Side-chain chemistry at a modelled interface between a nanobody and the toxin ParE1/3/4

A protein surface that mixes hydrocarbon with positive charge makes conflicting demands on a binder. Its nonpolar side chains offer area to bury, but the arginines among them and the exposed backbone of its loops are costly to strip of water unless they receive new polar partners. The toxin ParE1/3/4 from Alphaproteobacteria presented such a surface, spread over helices, strands and loops, to a nanobody of 114 residues. All structures and outcomes described here came from computational prediction, and no binding was measured.

The target sequence was: MKLRYSRGALADLEEIFSYIARDNPRAAARLVERIERVSSLIADQPYIGMVTRNARVRRFPIGNYLIVYEIDVDEVIIQYVRHGARRRPWEGER

The starting nanobody sequence was: QVQLQESGGGLVQAGGSLRLSCAASGSISSIDTMGWYRQAPGKQREFVAISASGGNAYAGSVKGRFTISRDNAKNTVYLQMNSLEPEDTAVYYCNVDIGLDEYWGQGTQVTVSA

Predicted starting complex, target first:
Amino acid sequence: MKLRYSRGALADLEEIFSYIARDNPRAAARLVERIERVSSLIADQPYIGMVTRNARVRRFPIGNYLIVYEIDVDEVIIQYVRHGARRRPWEGER
Amino acid sequence: QVQLQESGGGLVQAGGSLRLSCAASGSISSIDTMGWYRQAPGKQREFVAISASGGNAYAGSVKGRFTISRDNAKNTVYLQMNSLEPEDTAVYYCNVDIGLDEYWGQGTQVTVSA
Repeated sequence: MKLRYSRGALADLEEIFSYIARDNPRAAARLVERIERVSSLIADQPYIGMVTRNARVRRFPIGNYLIVYEIDVDEVIIQYVRHGARRRPWEGER
Repeated sequence: QVQLQESGGGLVQAGGSLRLSCAASGSISSIDTMGWYRQAPGKQREFVAISASGGNAYAGSVKGRFTISRDNAKNTVYLQMNSLEPEDTAVYYCNVDIGLDEYWGQGTQVTVSA
């Protein structure tokens, strides 16, 4: 499928990169590269992510972050990237 | 540094079961995710299963047959593989995230004969 990043996802990536890069620029670069690689995997296999209450939205973990994406007719849309250390988002997304 | 050691691979007949293990050792603060990927000859490495604090996820081709589990006290992840099929033949790799770092195991061979 075609892969697209929402404006929100791009903003999330910039914030995550900037936050990590202050103390560890190599780790920030590695994380962004991994997020891009995993997003391509999701575009190839959109249904591997964890289901949500929305049948078109799934989540996939990378380290302590979550990629939240939507499956549309012809594309996968990376909607945002969140920090998974907020443990209640999994339970509290209701 | 962190080292990963896979075990439990081998040769099994179709319909059989295997249990893979991957133990992480070394300077380990806290493990965020543990998972399994596989690579068959001539194919790209593909996702199999992942265990994270929010739950588990599986590739569609293994869902219902494979079960991932963790023992956090031992820093070990398991993959219980039931109802094995010849197309499950691959090298299985452990993948672990500790903080911001990603680690890969050396791989363990699983061969499923007809």

Residues were numbered sequentially along each chain, not by an antibody convention, and the nanobody's binding loops are called CDR1, CDR2 and CDR3. Every substitution was made in the nanobody, and each mutant was compared with the baseline, the best design up to that point. The starting design had no reliable placement on the toxin.

Gly54 to Met, in CDR2, was predicted to impair binding. Neither version docked convincingly, so no contact could explain the effect of adding this flexible, nonpolar side chain.

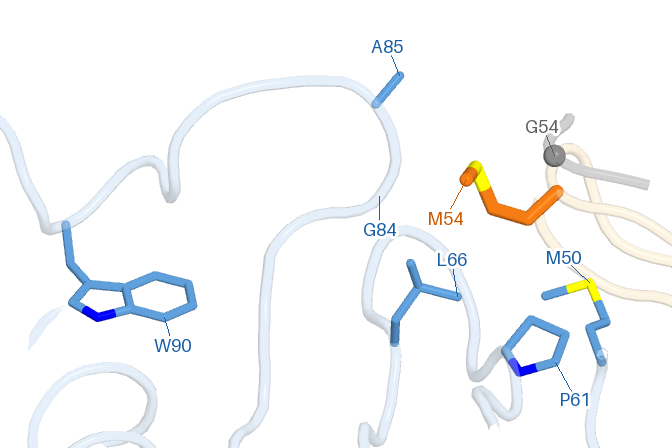
Gly54 to Met near toxin Met50, Pro61 and Leu66, with the old side chain in gray, the new one in orange and toxin residues in blue. Dashes in these pictures mark polar contacts in a single prediction; the description keeps to bonds found in a majority of the models.

Gly55 to Ser in CDR2, combined with Glu102 to Leu in CDR3, was disfavored by the calculation. The mutant gained a hydroxyl in one loop and lost a negative charge from the other, but its placement remained uncertain and the two effects could not be separated.

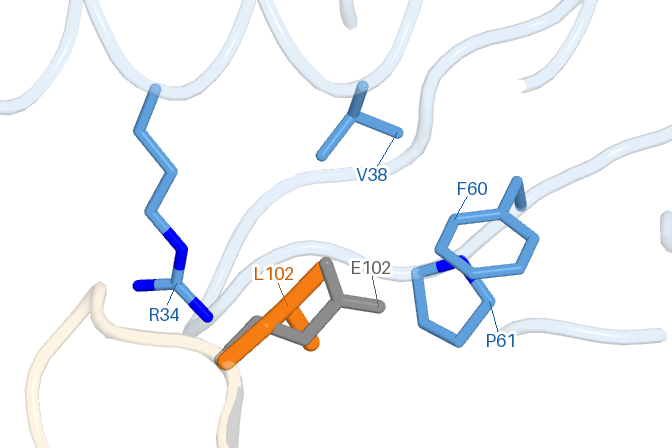
Glu102 to Leu near toxin Arg34, Val38, Phe60 and Pro61, with the old binder laid onto the new pose.

Gly54 to Arg gave a predicted loss. A long, positively charged side chain did no more to settle the nanobody on the toxin than methionine had, and there were again no dependable contacts to interpret.

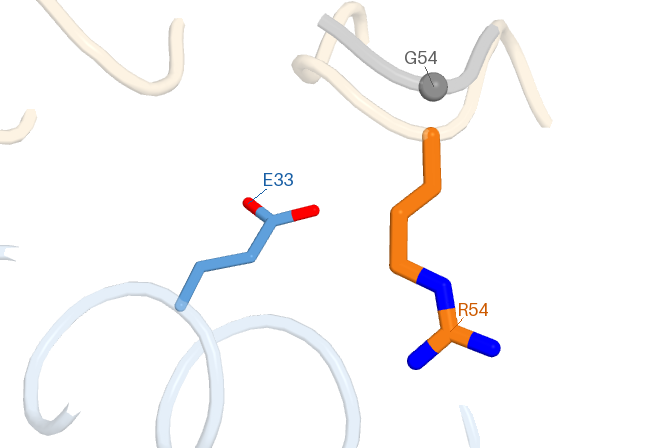
Gly54 to Arg near toxin Glu33, with the old binder laid onto the new pose.

Ile50 to Val with Gly55 to Thr, both in CDR2, was predicted to weaken binding. Shortening one side chain and adding a branched one left the complex poorly defined, and the starting design remained the baseline.

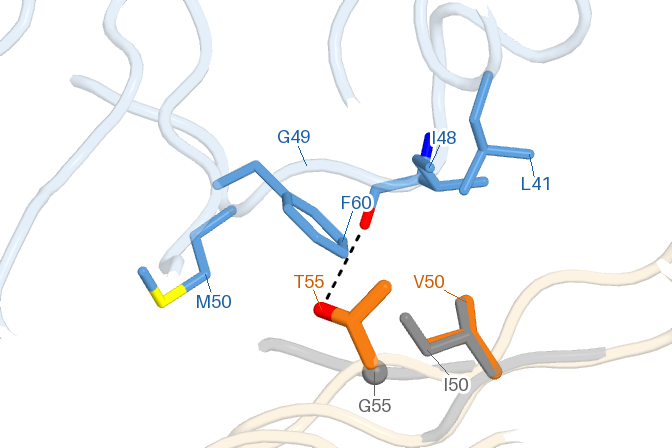
Ile50 to Val and Gly55 to Thr near toxin Leu41, Ile48, Met50 and Phe60, with the old binder laid onto the new pose.

Thr33 to Asn, in CDR1, was predicted to improve binding greatly. Where the threonine design had lacked a defined pose, Asn33 lay against toxin Pro61 and formed a hydrogen bond with the backbone of toxin Gly63. Asparagine carries its polar group farther from the main chain than threonine does, which probably let it reach backbone left accessible by the target's glycine. This mutant became the baseline.

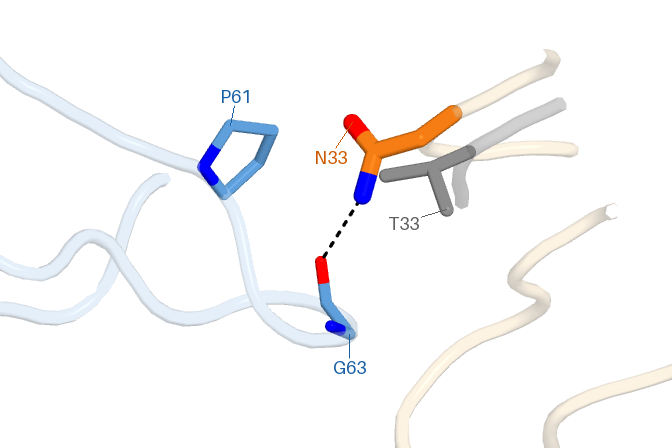
Thr33 to Asn beside toxin Pro61 and Gly63.

Gly54 to Gln produced a further predicted gain and was carried forward. The glycine had only grazed toxin Met50 and Arg59, whereas the glutamine rested on toxin Met50 and Leu66. Its methylene groups presumably covered this nonpolar patch while its amide stayed in polar surroundings. The gain came even though nanobody Lys63, in the framework, now approached the similarly charged toxin Arg58.

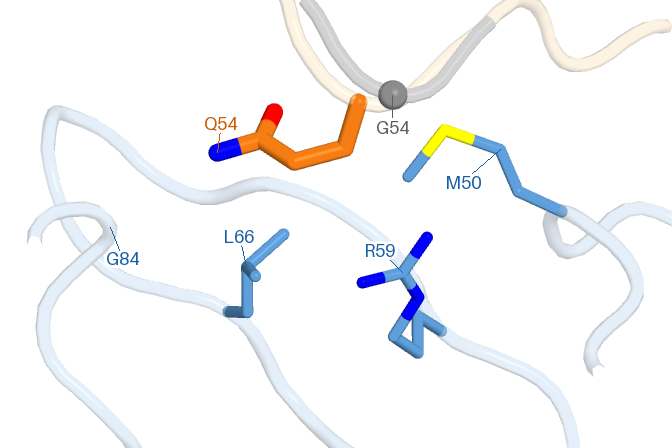
Gly54 to Gln among toxin Met50, Arg59, Leu66 and Gly84.

Ser53 to Pro in CDR2, together with Leu100 to Ile in CDR3, was favored by the calculation. Position 53 made no persistent contact with the toxin in either form, although proline may have stiffened the loop. Leu100 had lain against toxin Ile20, Leu31 and Tyr65, and Ile100 kept Ile20 and Tyr65 while exchanging Leu31 for Ala27. Both isomers suited this hydrophobic cluster chemically, and the gain could not be assigned to either substitution. Both entered the baseline, in which Gln54 also formed a hydrogen bond with the backbone of toxin Gly84.

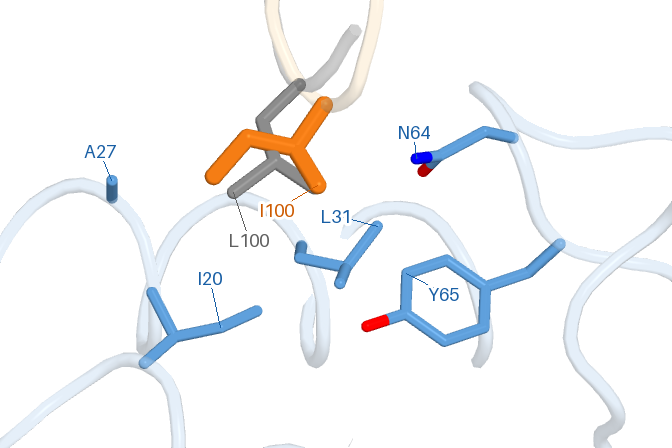
Leu100 to Ile among toxin Ile20, Ala27, Leu31 and Tyr65.

Ile50 to Met with Gln54 to Met brought a large predicted loss. Nanobody Ile50 had covered toxin Phe60 and Pro61, but its replacement reached only Phe60. At position 54, methionine retained toxin Leu66 and lost both toxin Met50 and the hydrogen bond to toxin Gly84, which a thioether could not readily replace. A new contact between nanobody Asp32 and toxin Gly63 evidently did not compensate, and either substitution could have been responsible.

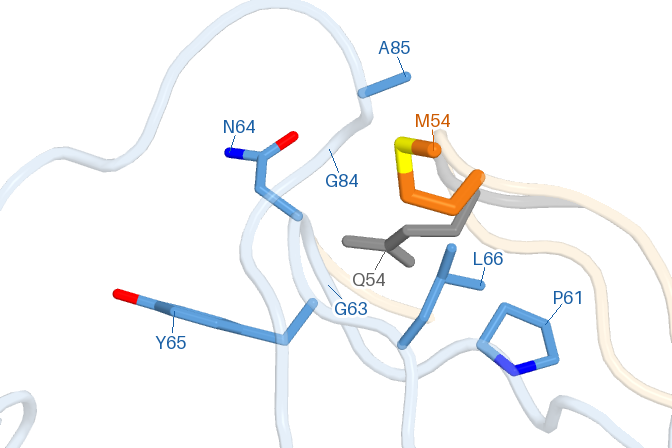
Gln54 to Met near toxin Pro61, Leu66 and Gly84, with the old binder laid onto the new pose.

Asp97 to Met and Glu102 to Ala, made together in CDR3, were predicted to impair binding severely. In the baseline both carboxylates formed salt bridges with toxin Arg34, and Asp97 also lay against toxin Gly63 and hydrogen-bonded to its backbone. The mutant adopted a different pose, in which Met97 merely brushed toxin Val38 and Ala102 toxin Leu41. The acidic pair had probably helped to fix the nanobody's orientation, a role that nonpolar side chains could not take over.

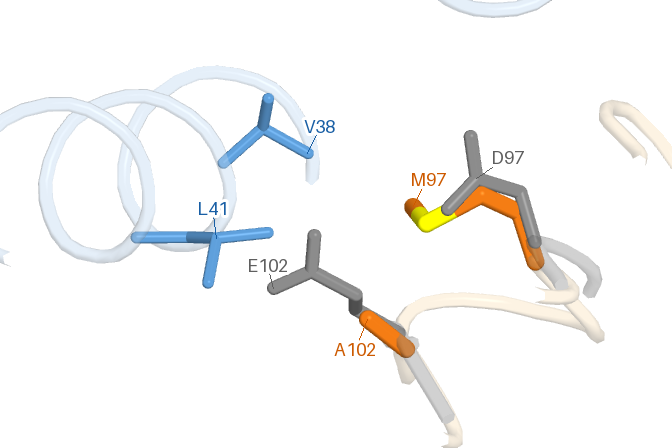
Asp97 to Met and Glu102 to Ala near toxin Val38 and Leu41, with the old binder laid onto the new pose.

Glu102 to Lys was strongly disfavored by the calculation. The glutamate had both lain along toxin Arg34 and paired with its charge, and with lysine the model no longer found a reliable pose. Reversing the charge presumably turned attraction into repulsion on a helix that also carried toxin Arg37. As a single substitution, it showed that position 102 mattered even with Asp97 still present.

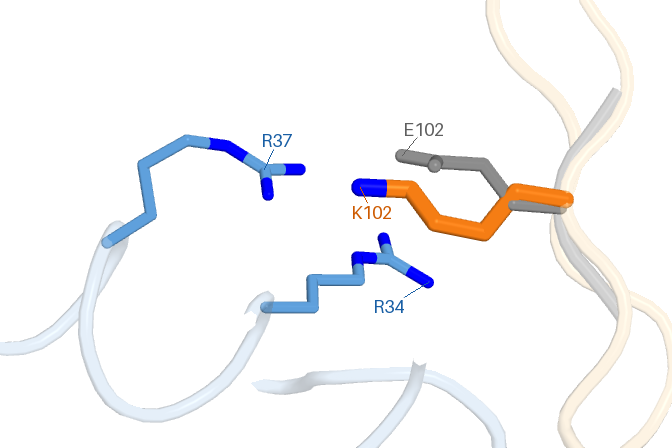
Glu102 to Lys near toxin Arg34 and Arg37, with the mutant laid onto the earlier design's pose.

Ala52 to Gly with Tyr58 to Phe, both in CDR2, was predicted to weaken binding substantially. The methyl group of Ala52 had rested on toxin Pro61, and glycine kept no stable contact. Tyr58 had only skimmed toxin Ile48, while Phe58 made a backbone hydrogen bond to toxin Gln45 in a shifted pose. Nanobody Pro53 moved onto toxin Pro61, and nanobody Gln54 onto toxin Phe60. In CDR1, Asp32 left toxin Asn64, and Asn33 gave up its packing on Pro61 and its bond to Gly63, bonding to the Pro61 backbone instead. The rearranged contacts appeared to be poor replacements, though neither substitution could be blamed alone.

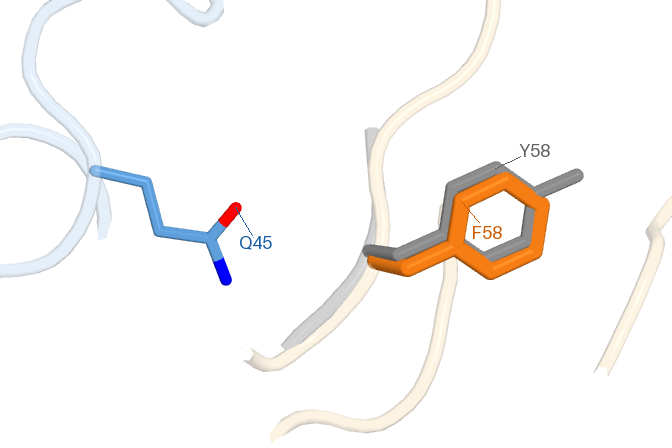
Tyr58 to Phe near toxin Gln45, with the old binder laid onto the new pose.

For Ile50 to Trp combined with Asp97 to Leu, the predicted loss was large. Ile50 had fitted against toxin Phe60 and Pro61, and Asp97 had linked toxin Arg34 and Gly63, but the mutant could not be placed with confidence. The indole may have been too bulky, and leucine could supply neither a salt bridge nor a side-chain hydrogen bond. Either defect might have sufficed.

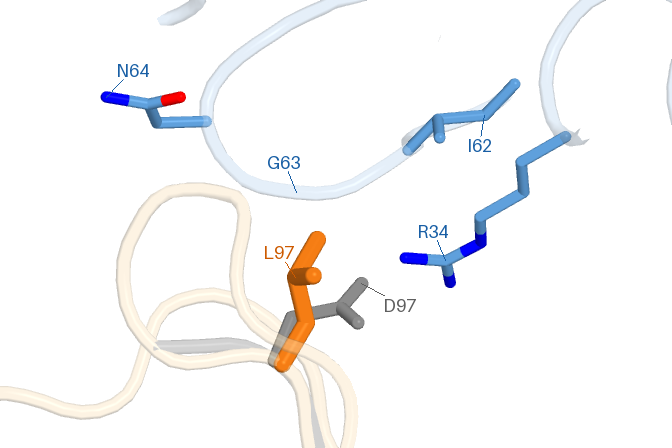
Asp97 to Leu near toxin Arg34, Ile62, Gly63 and Asn64, with the mutant laid onto the earlier design's pose.

Gly55 to Leu was predicted to impair binding markedly. The glycine had made only slight contact with toxin Met50, and leucine settled onto both that residue and toxin Pro61. Its neighbor in the nanobody, Gln54, lost its packing on toxin Met50 and Leu66, so the added side chain seemed to have displaced a more useful one.

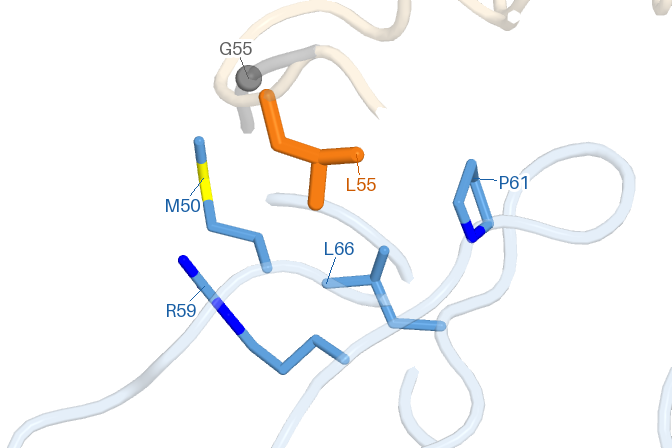
Gly55 to Leu among toxin Met50, Arg59, Pro61 and Leu66.

Asn95 to Asp, in CDR3, was predicted to weaken binding. The asparagine had hardly touched toxin Arg34, whereas the aspartate formed a salt bridge with it, so the contacts alone did not explain the outcome. One possibility was that the arginine was already well served by nanobody Asp97 and Glu102, and that another carboxylate cost more in desolvation and repulsion than it returned.

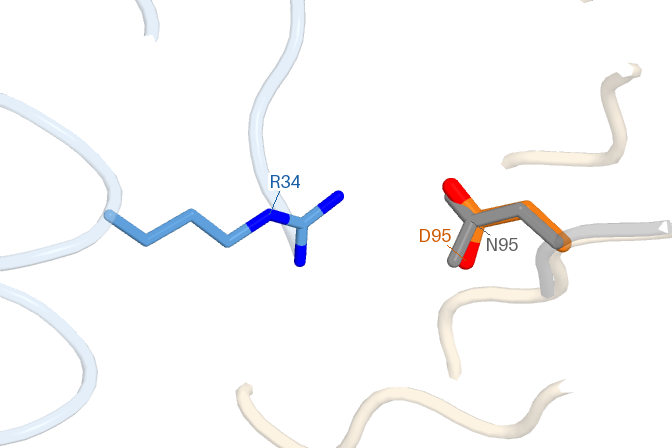
Asn95 to Asp beside toxin Arg34.

Gly55 to Thr, this time on its own, was heavily disfavored by the calculation. Threonine turned the glycine's marginal contact with toxin Met50 into closer packing, and nanobody Lys63 no longer approached toxin Arg58, but Gln54 again lost toxin Leu66. That a small polar residue shared this effect with leucine suggested that the loop needed the compactness or backbone freedom of glycine.

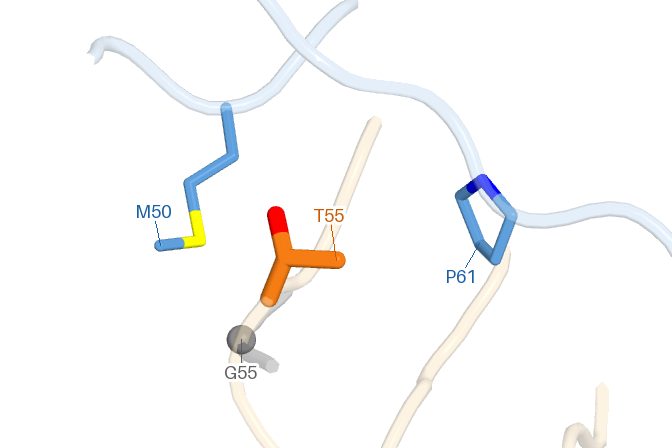
Gly55 to Thr beside toxin Met50 and Pro61.

Ile50 to Pro together with Asn95 to Asp led to a large predicted loss. No dependable pose remained, and with it went the contact of Ile50 with toxin Phe60 and Pro61 and the light touch of Asn95 on toxin Arg34. Asp95 alone had been less damaging and had left the complex docked, which implicated the proline, perhaps through distortion of the backbone at the base of CDR2.

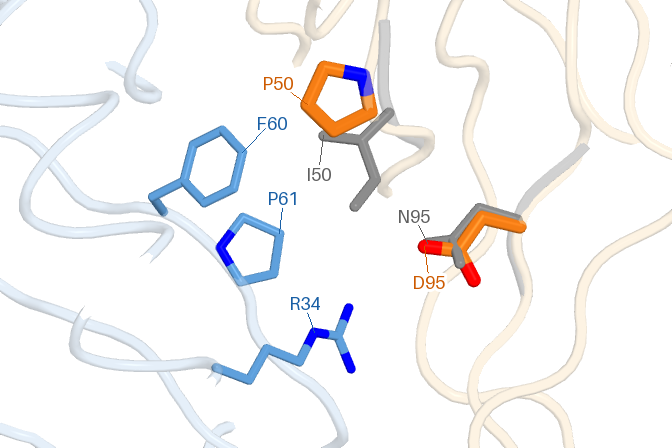
Ile50 to Pro and Asn95 to Asp near toxin Arg34, Phe60 and Pro61, with the mutant laid onto the earlier design's pose.

Tyr58 to Asp left predicted binding essentially unchanged and was not retained. Both residues only grazed toxin Ile48, and the disappearance of the like-charge approach between nanobody Lys63 and toxin Arg58 brought no evident benefit. This tolerance hinted, without proving it, that Ala52 to Gly had been the more harmful partner of Tyr58 to Phe.

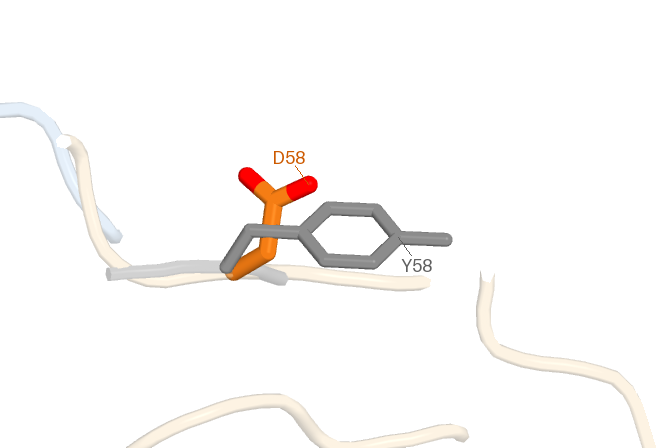
Tyr58 to Asp, with no toxin residue close enough to be drawn.

Gln54 to Trp was predicted to weaken binding sharply. Tryptophan kept the contacts with toxin Met50 and Leu66 and added toxin Pro61, but lost the hydrogen bond to the backbone of toxin Gly84. Broader nonpolar coverage apparently could not replace a slender side chain with a polar tip, a reading consistent with the earlier methionine mutants.

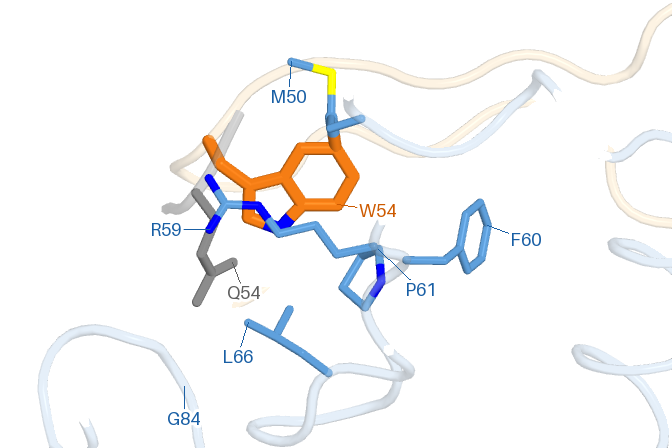
Gln54 to Trp among toxin Met50, Pro61, Leu66 and Gly84.

Ile28 to Val, in CDR1, was about neutral in the calculation and was not adopted. Neither side chain made lasting contact with the toxin, so removing a methyl group had little to disturb.

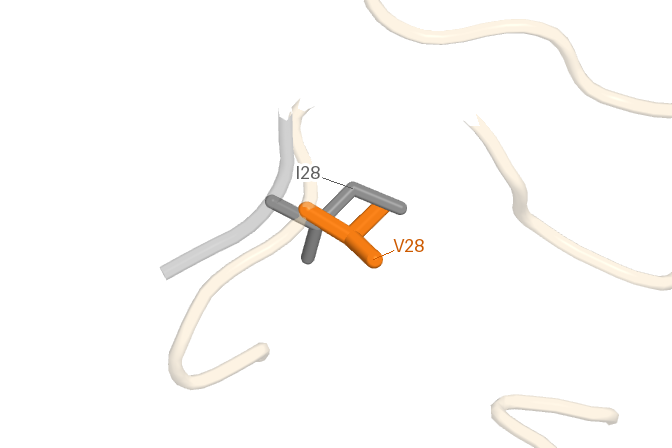
Ile28 to Val, with no toxin residue close enough to be drawn.

The best design overall therefore carried Thr33 to Asn, Ser53 to Pro, Gly54 to Gln and Leu100 to Ile. It was predicted to bind far better than the starting nanobody, and its interface was modelled with confidence.

Its sequence was: QVQLQESGGGLVQAGGSLRLSCAASGSISSIDNMGWYRQAPGKQREFVAISAPQGNAYAGSVKGRFTISRDNAKNTVYLQMNSLEPEDTAVYYCNVDIGIDEYWGQGTQVTVSA

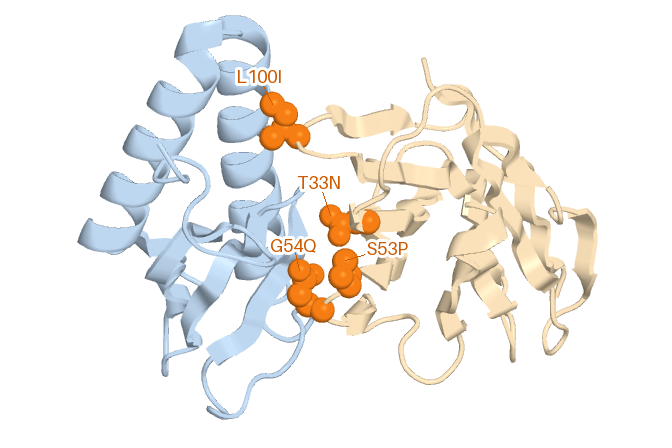
The final complex, with the toxin in pale blue, the nanobody in pale orange and the side chains that differ from the start as orange spheres.

Taken together, the predictions favored a binder that met each part of this site with matching chemistry. The toxin's Gly63 and Asn64 loop was held by hydrogen bonds from nanobody Asn33, Asp97 and the backbone of Gly99, with Asp32 resting against Asn64. Toxin Arg34 called for acidic partners at positions 97 and 102. The nonpolar surface around toxin Phe60 and Pro61 was covered by the modest side chains of nanobody Ile50 and Ala52, while framework Phe47, which was never varied, lay on toxin Leu41, Ile48 and Phe60. An aliphatic residue at position 100 occupied the cluster of toxin Ile20, Ala27 and Tyr65. Glutamine at position 54 spanned toxin Met50 and Leu66 and reached the Gly84 backbone, with glycine preferred beside it at position 55.

The predictions disfavored a positive charge facing toxin Arg34, an additional acid at position 95, a large nonpolar residue at 54 and the side chains tried at 55. Mutants altering positions 50, 52 or 97 also fared poorly, although each carried a second substitution, whereas positions 28 and 58 tolerated a change. On this target, added contact was not enough for a predicted gain, particularly when it came at the expense of a backbone hydrogen bond or a neighbor's packing.